The target was a glycolipid transfer protein domain-containing protein from flowering plants (Mesangiospermae), possibly a single domain of it. Its site was a largely hydrophobic surface of helices and loops, bordered by polar and charged residues.

Target sequence: MEGTVFTPSLEGMKHVKSESGVILTKPFLEVCKHILPVLEAGTKYASDPSKYEQLHSMVTVEVSAKIAKSSSSCTNGLLWLTRAMDFLVALFHNLVKHPEWQMSQACSDAYNKTLKKWHGWHASSSFSVAIKLPSERKKFMEIISGSGDINADIDKFCATFSPLLAANHKFLASVGMDDLKAS

Starting design, a 90-residue minibinder: MNLELILSLLEKIKDELDKNGKNSSSVKELKKLVEDFIKKVKKIMKNDDDDDDDDDEKEVQQIVFTLLFIVAIAPPLFPDDEEAKKKKKQ

Modelled complex:
Amino acid sequence: MEGTVFTPSLEGMKHVKSESGVILTKPFLEVCKHILPVLEAGTKYASDPSKYEQLHSMVTVEVSAKIAKSSSSCTNGLLWLTRAMDFLVALFHNLVKHPEWQMSQACSDAYNKTLKKWHGWHASSSFSVAIKLPSERKKFMEIISGSGDINADIDKFCATFSPLLAANHKFLASVGMDDLKAS
Amino acid sequence: MNLELILSLLEKIKDELDKNGKNSSSVKELKKLVEDFIKKVKKIMKNDDDDDDDDDEKEVQQIVFTLLFIVAIAPPLFPDDEEAKKKKKQ
Repeated sequence: MEGTVFTPSLEGMKHVKSESGVILTKPFLEVCKHILPVLEAGTKYASDPSKYEQLHSMVTVEVSAKIAKSSSSCTNGLLWLTRAMDFLVALFHNLVKHPEWQMSQACSDAYNKTLKKWHGWHASSSFSVAIKLPSERKKFMEIISGSGDINADIDKFCATFSPLLAANHKFLASVGMDDLKAS
Repeated sequence: MNLELILSLLEKIKDELDKNGKNSSSVKELKKLVEDFIKKVKKIMKNDDDDDDDDDEKEVQQIVFTLLFIVAIAPPLFPDDEEAKKKKKQ
């Protein structure tokens, strides 16, 4: 692998905002897909989000149509995608900031900061098992590094991607859609 | 070494999607993906004695990372709040 696992996402980040600073749907989702190939299947969890050129337009349209709270809405999909990416950013940040932590500790800390409060007991129980599955830290870091500088790429990815996630949360909060739980 | 635990979690997720998942094309596609992962893990388990294959470990790591993501987005895979209240987790 030339570069790191983040190399394609870092290139894609250059295209995520329009000239006016608006987050564009397709470039944003492509950045996410470069990190999570399974996201191609995952982007079909919501109604076709690619029909909205601007990412936050899907939220505005669905709120006005009173369908944003539906579990099949693009709004709900964006909310949970943003929360899942919060976890990944926190995980990678932990790996750089705490080189002495094993994968399970890095995963557990990231989960507790990001997803735990939004998960019910089933998701929490499944996650407590899943955090034991990652490879030993050294092997994991070797796999994602390829031939590149993984610490530098993680820092750059977190610095450029975290503001996008924060903007998603800010917009969702402005319409009362950022604090939804599985009740 | 964690192959049995990975398989156990994959089968648990498949069972939850079968019992309680939304009746949608998205959930059907996710079920297929989980089934494909189950097949891959079982195949790797059969060949476990064959070599210390770095390609198998990379594939297993990708499956684990995907599992973490699936668990992260679990709530939208199931019926909305009113449907969830009616069914209660079974």

The binder laid its third helix across the site, from target Trp80 at one end to target Lys139 and Ile143 at the other, flanked by its first two helices. All structures here were predicted, and every verdict on binding was computed from them rather than measured. Each variant was built on and compared with the baseline, the best design up to that point.

## Variant 1: binder positions 57 and 65

With lysine in place of Glu57 and leucine in place of Phe65, predicted affinity decreased. Glu57 had rested against target Lys139, and Phe65 against target Phe92. The variant could not be placed reliably, so its contacts were unknown. Repulsion between lysines and the loss of an aromatic ring were both plausible causes.

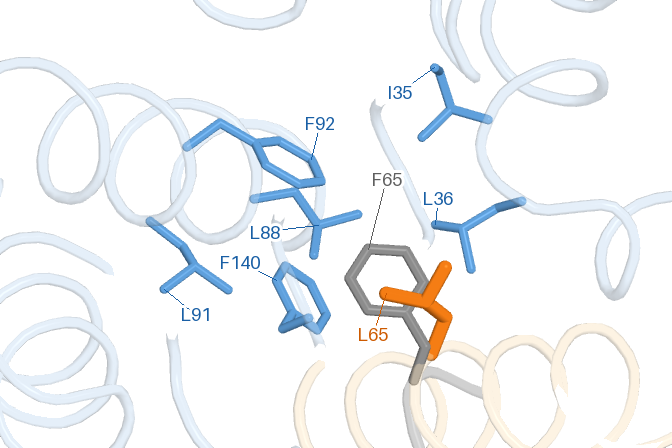
Leucine in place of binder Phe65, near target Leu88, Phe92 and Phe140, with the old side chain gray, the new one orange and target residues blue. These views use one predicted model apiece and draw its polar contacts as dashes; the text counts only contacts that most of the models share.

## Variant 2: binder positions 73 and 77

Glutamate in place of Ile73 and phenylalanine in place of Leu77 gave a better predicted binder, which became the baseline. The pose shifted: position 73 moved from target Tyr45 and Trp80 to Leu81, and position 77 from target Tyr45 to Val38. Binder Phe65 also reached target Ile35. The gain may have reflected this overall reseating, and neither edit could be credited alone.

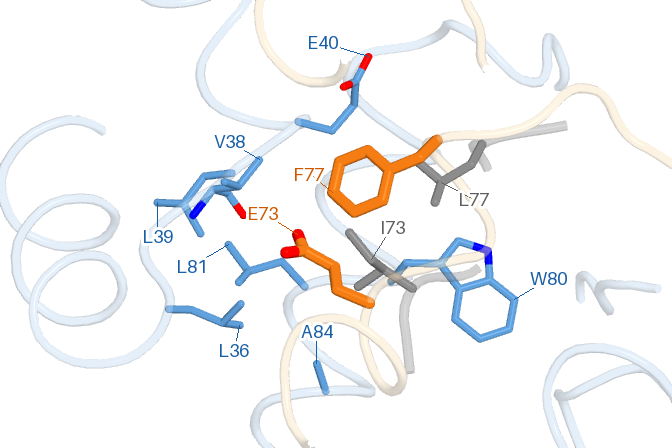
Glutamate in place of binder Ile73 and phenylalanine in place of Leu77, near target Val38, Trp80 and Leu81.

## Variant 3: binder positions 64 and 81

Alanine in place of Val64, with proline in place of Asp81, ranked worse. The smaller Ala64 kept target Leu133 but lost Pro134, while Pro81 still touched target Ser183. Proline lacks a backbone amide hydrogen and may have unsettled the fourth helix, but contacts were both gained and lost elsewhere, leaving the cause unclear.

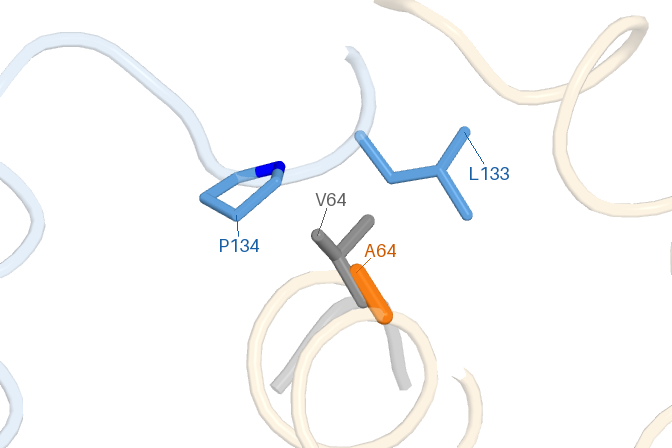
Alanine in place of binder Val64, beside target Leu133 and Pro134.

## Variant 4: binder positions 9, 57 and 61

Predicted affinity fell sharply with methionine in place of Leu9, leucine in place of Glu57 and methionine in place of Gln61. In the baseline, Leu9 had touched target Val129 and Ala130, Glu57 had met target Lys139, and Gln61 had hydrogen-bonded to target Ser135. No dependable pose emerged to show which change mattered, though both variants that removed Glu57 had now lost a clear placement.

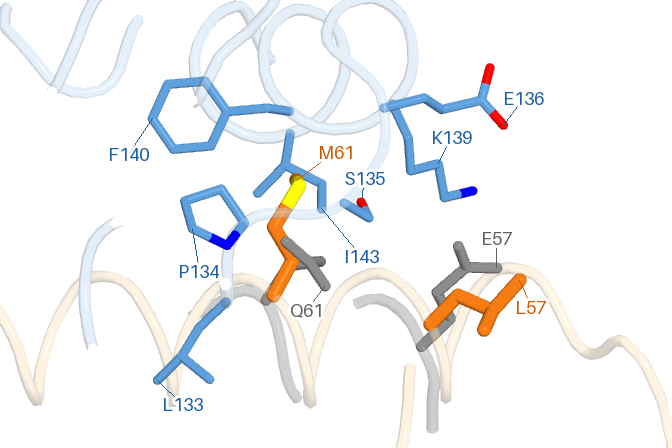
Methionine in place of binder Gln61 and leucine in place of Glu57, overlaid on the baseline pose near target Ser135 and Lys139.

## Variant 5: binder positions 65 and 73

Methionine in place of Phe65 and threonine in place of Glu73 were together computed to be unfavorable. The pose moved, and Met65 kept target Phe140 but lost Ile35 and Phe92. Thr73 only grazed target Trp80 and Ala84, whereas glutamate had lain against Leu81. Together with variant 1, this suggested that a broad ring filled the space around position 65 better than an aliphatic chain.

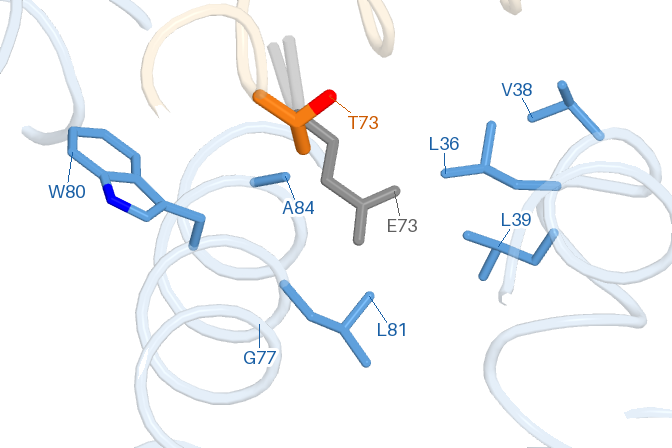
Threonine in place of binder Glu73, near target Trp80, Leu81 and Ala84.

## Variant 6: binder positions 61, 64 and 69

Predicted affinity rose with methionine in place of Gln61, alanine in place of Val64 and valine in place of Phe69, and all three were carried forward. Met61 traded hydrogen bonds to target Ser135 for packing against Pro134, Glu136, Lys139, Phe140 and Ile143. Ala64 retained target Leu133 and Pro134. Val69 kept target Leu36 and Leu88 and exchanged Phe87 for Pro37, while binder Leu68 picked up Phe87.

Smaller side chains may have let the helix settle more snugly. Met61 and Ala64 had each appeared in a poorer variant, so their value possibly depended on the accompanying edits.

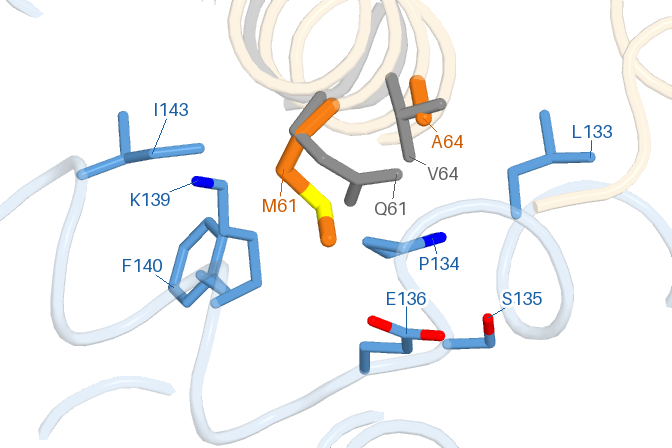
Methionine in place of binder Gln61 and alanine in place of Val64, near target Leu133, Pro134 and Phe140.

## Variant 7: binder positions 75 and 76

Tyrosine in place of both Pro75 and Pro76 made a much poorer predicted binder. Both prolines had lain against target Trp80, with Pro75 also touching Ala182 and Pro76 touching Glu40. The new complex was too uncertain to interpret, but the large rings may have crowded this corner or altered the local backbone.

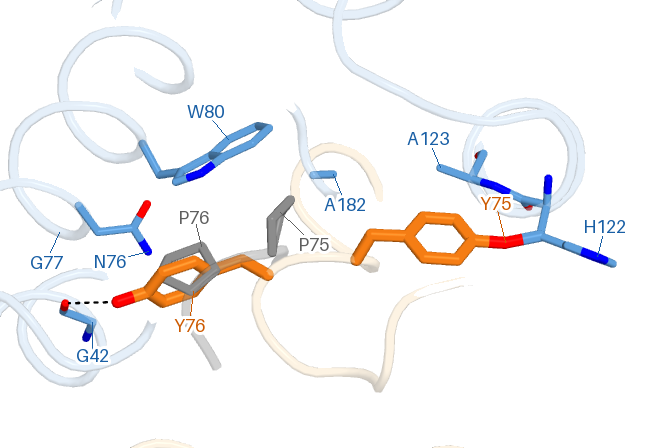
Tyrosine in place of binder Pro75 and Pro76, near target Trp80 and Ala182.

## Variant 8: binder positions 5 and 72

The variant with tyrosine in place of Leu5 and glutamate in place of Ala72 ranked far worse. Leu5 had covered target Val129 and Leu133. Ala72 had touched target Phe87, with its backbone hydrogen-bonded to His119. No trustworthy pose was found. Burying a charge where only a methyl group had sat was likely costly, although the tyrosine could also have contributed.

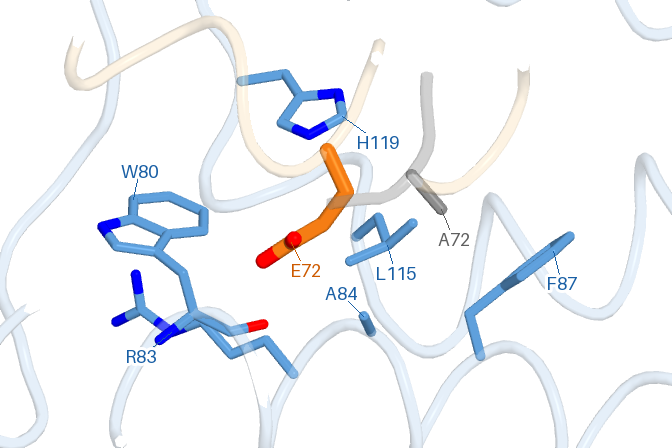
Glutamate in place of binder Ala72, near target Ala84, Phe87 and His119.

## Variant 9: binder positions 33 and 61

With tyrosine in place of Leu33 and leucine in place of Met61, predicted affinity decreased steeply. Tyr33 merely brushed target Pro37, which leucine had packed against. Leu61 kept target Glu136, Lys139 and Ile143 but lost Pro134 and Phe140. Shorter and branched, leucine apparently could not follow methionine toward those hydrophobic residues.

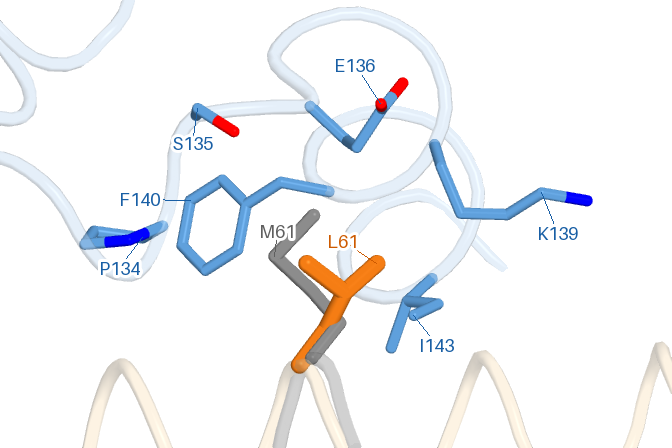
Leucine in place of binder Met61, near target Pro134, Phe140 and Ile143.

## Variant 10: binder positions 9 and 81

Glutamine in place of Leu9, paired with tyrosine in place of Asp81, was computed to be strongly unfavorable. Gln9 stayed on target Val129 but shifted from Ala130 to Leu133, and binder Leu5 lost Val129. Tyr81 found no lasting partner, whereas aspartate had touched target Ser183. An amide may have suited the nonpolar patch poorly, though the loss at position 81 could also have mattered.

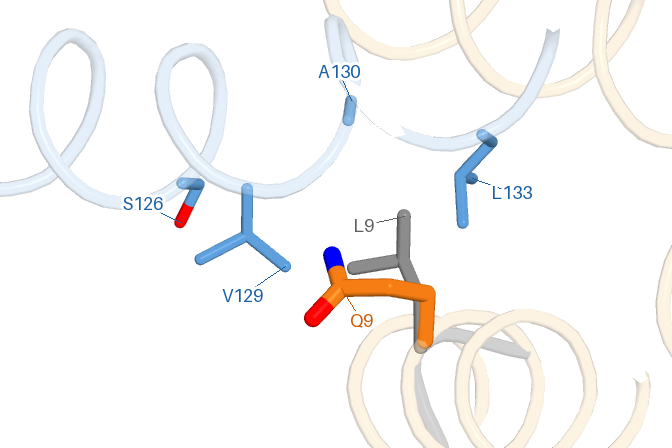
Glutamine in place of binder Leu9, near target Val129, Ala130 and Leu133.

## Variant 11: binder positions 68 and 77

Tyrosine in place of Leu68 and methionine in place of Phe77 ranked much worse. Leu68 had nestled among target Phe87, Phe127, Ala130 and Ile131, and Phe77 had covered target Val38. The variant's placement was unresolved. That hydrophobic pocket plausibly lacked room for tyrosine's ring and a partner for its hydroxyl.

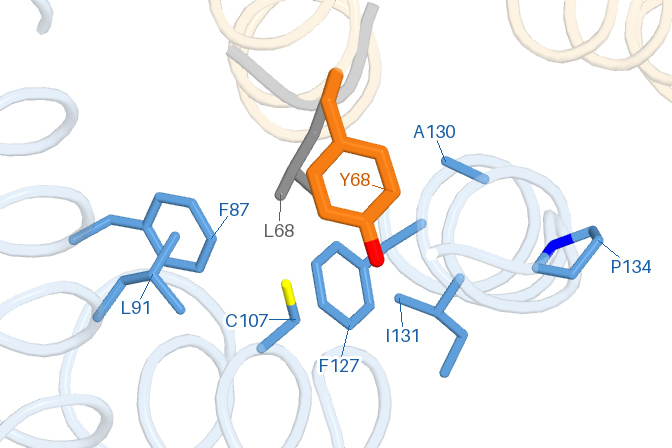
Tyrosine in place of binder Leu68, among target Phe87, Phe127 and Ile131.

## Variant 12: binder positions 5, 24 and 75

Valine in place of Leu5, asparagine in place of Ser24 and tryptophan in place of Pro75 produced a large fall in predicted affinity. Ser24 had only skimmed target Glu40, while Leu5 had packed against target Val129 and Leu133, and Pro75 against target Trp80 and Ala182. Without a credible pose, shorter reach at position 5 and crowding at position 75 remained conjectures.

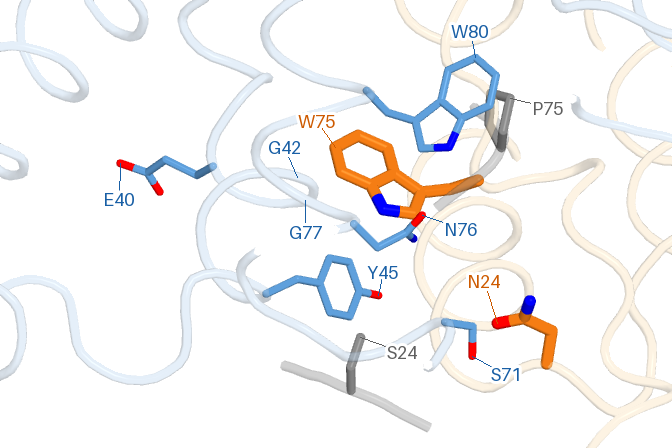
Tryptophan in place of binder Pro75 and asparagine in place of Ser24, near target Glu40 and Trp80.

## Variant 13: binder positions 9 and 75

A far poorer predicted binder resulted from serine in place of Leu9 and leucine in place of Pro75. Whether anything replaced their contacts with target Val129, Ala130, Trp80 and Ala182 was unknown, since the docking was uncertain. Every replacement of Pro75 had ended this way, suggesting that its compact, rigid ring mattered, although it was never edited alone.

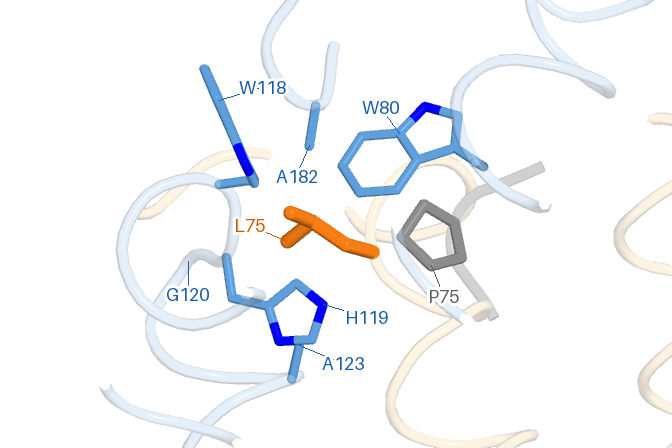
Leucine in place of binder Pro75, near target Trp80, His119 and Ala182.

## Variant 14: binder positions 73, 76 and 77

Predicted affinity decreased with isoleucine in place of Glu73, alanine in place of Pro76 and tyrosine in place of Phe77. Ile73 packed against target Ala84, which glutamate had only grazed. However, Ala76 kept target Trp80 without Glu40, Tyr77 left target Val38, and binder Phe65 lost target Phe92. These losses may have outweighed the added hydrophobic contact.

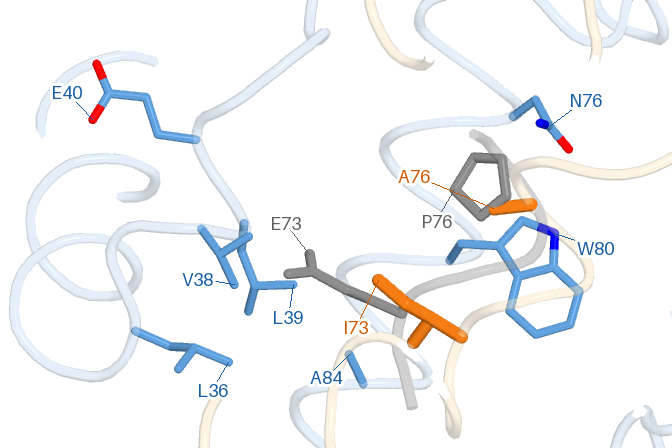
Isoleucine in place of binder Glu73 and alanine in place of Pro76, near target Glu40, Trp80 and Ala84.

## Variant 15: binder positions 61, 62 and 69

Arginine in place of Met61, tyrosine in place of Gln62 and threonine in place of Val69 ranked worse. Arg61 formed a salt bridge with target Glu136 but, like leucine, lost Pro134 and Phe140. Tyr62 lost glutamine's faint touch on target Ile143, and the more polar Thr69 lost target Pro37. Binder Glu57 also came near the like-charged target Glu136. The new ion pair apparently did not repay these costs.

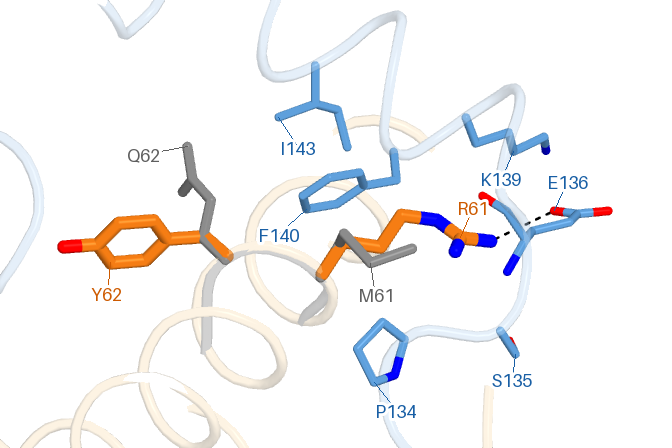
Arginine in place of binder Met61 and tyrosine in place of Gln62, near target Glu136, Phe140 and Ile143.

## Variant 16: binder positions 9 and 29

Threonine in place of Leu9 and proline in place of Glu29 left predicted affinity essentially unchanged, and the baseline stayed. Thr9 touched target Leu133 instead of Val129 and Ala130, and position 29 lost target Val38. New hydrogen bonds, from binder Ser24 to target Glu40 and binder Glu73 to the backbone of target Leu39, may have compensated. Leu9 thus seemed replaceable, so its loss alone probably did not explain the earlier drops.

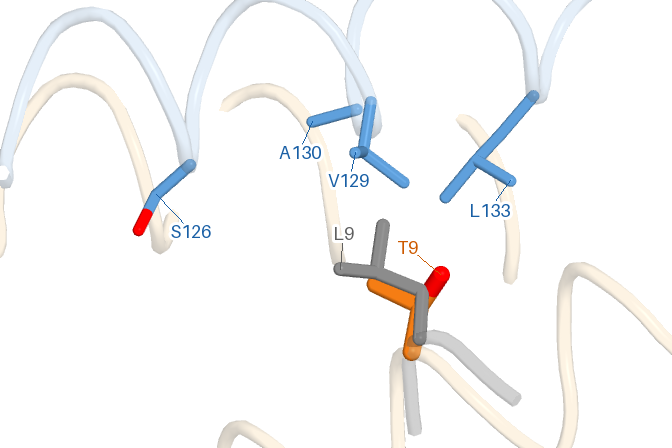
Threonine in place of binder Leu9, near target Val129, Ala130 and Leu133.

## Variant 17: binder positions 71 and 76

With methionine in place of Val71 and alanine in place of Pro76, predicted affinity increased, and both edits were kept. Met71 retained target Ser126 and Phe127 and extended to Ala130, while Ala76 preserved proline's contacts with target Glu40 and Trp80. Glu40 also gained a salt bridge from binder Lys22 and a hydrogen bond from binder Ser24. Methionine's longer reach was a plausible contributor, but the edits were not separated.

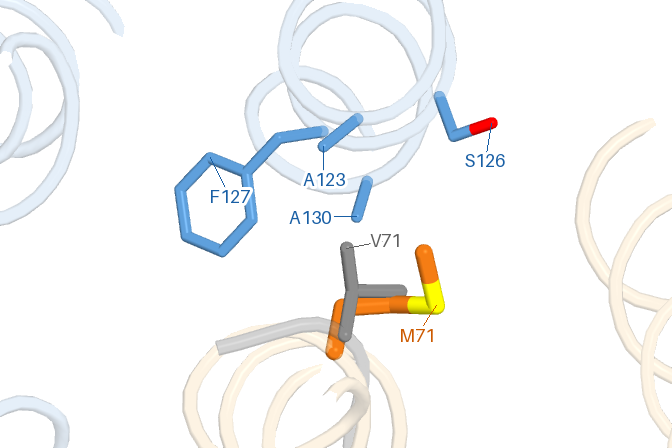
Methionine in place of binder Val71, near target Ser126, Phe127 and Ala130.

## The overall best design

Variant 17 was the best overall, a far better predicted binder than the start, with a confidently modelled interface. It carried the new binder residues Met61, Ala64, Val69, Met71, Glu73, Ala76 and Phe77.

Final sequence: MNLELILSLLEKIKDELDKNGKNSSSVKELKKLVEDFIKKVKKIMKNDDDDDDDDDEKEVMQIAFTLLVIMAEAPAFFPDDEEAKKKKKQ

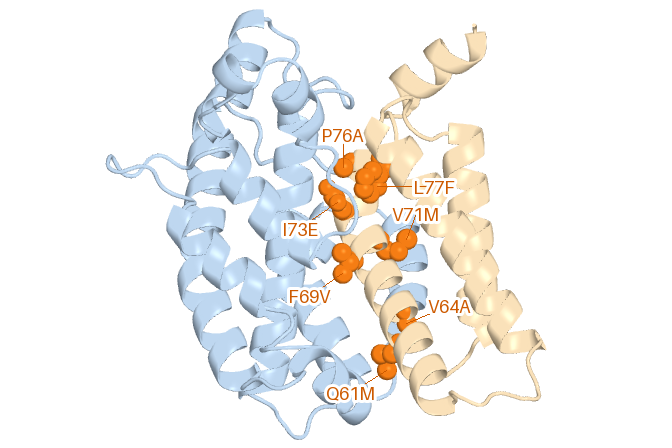
The final complex, with the target pale blue, the binder pale orange and side chains that differ from the start as orange spheres.

## What this target wanted from a binder

The predictions favored a hydrophobic third helix with side chains sized to their surroundings. Its core was Phe65 against target Leu88, Phe92 and Phe140, and Leu68 between target Phe87, Phe127 and Ile131. Long, flexible methionines suited position 61, reaching target Pro134 and Phe140, and position 71, reaching target Ala130. Small nonpolar residues suited binder positions 64, 69 and 72.

Around the edge, the predictions favored Pro75 and a compact residue 76 against target Trp80, Phe77 on target Val38, and Leu5 on target Val129 and Leu133. Binder Lys22, Ser24 and Ser26 supplied polar partners for target Glu40. Glu73 and Glu57 stayed in the best design, though its contacts did not explain their value.

The predictions disfavored replacing Pro75 or Phe65, adding bulk at binder position 68 or 76, placing charge at 72, and substituting leucine or arginine for Met61. Because every variant combined edits, these preferences were inferences from combinations rather than isolated effects.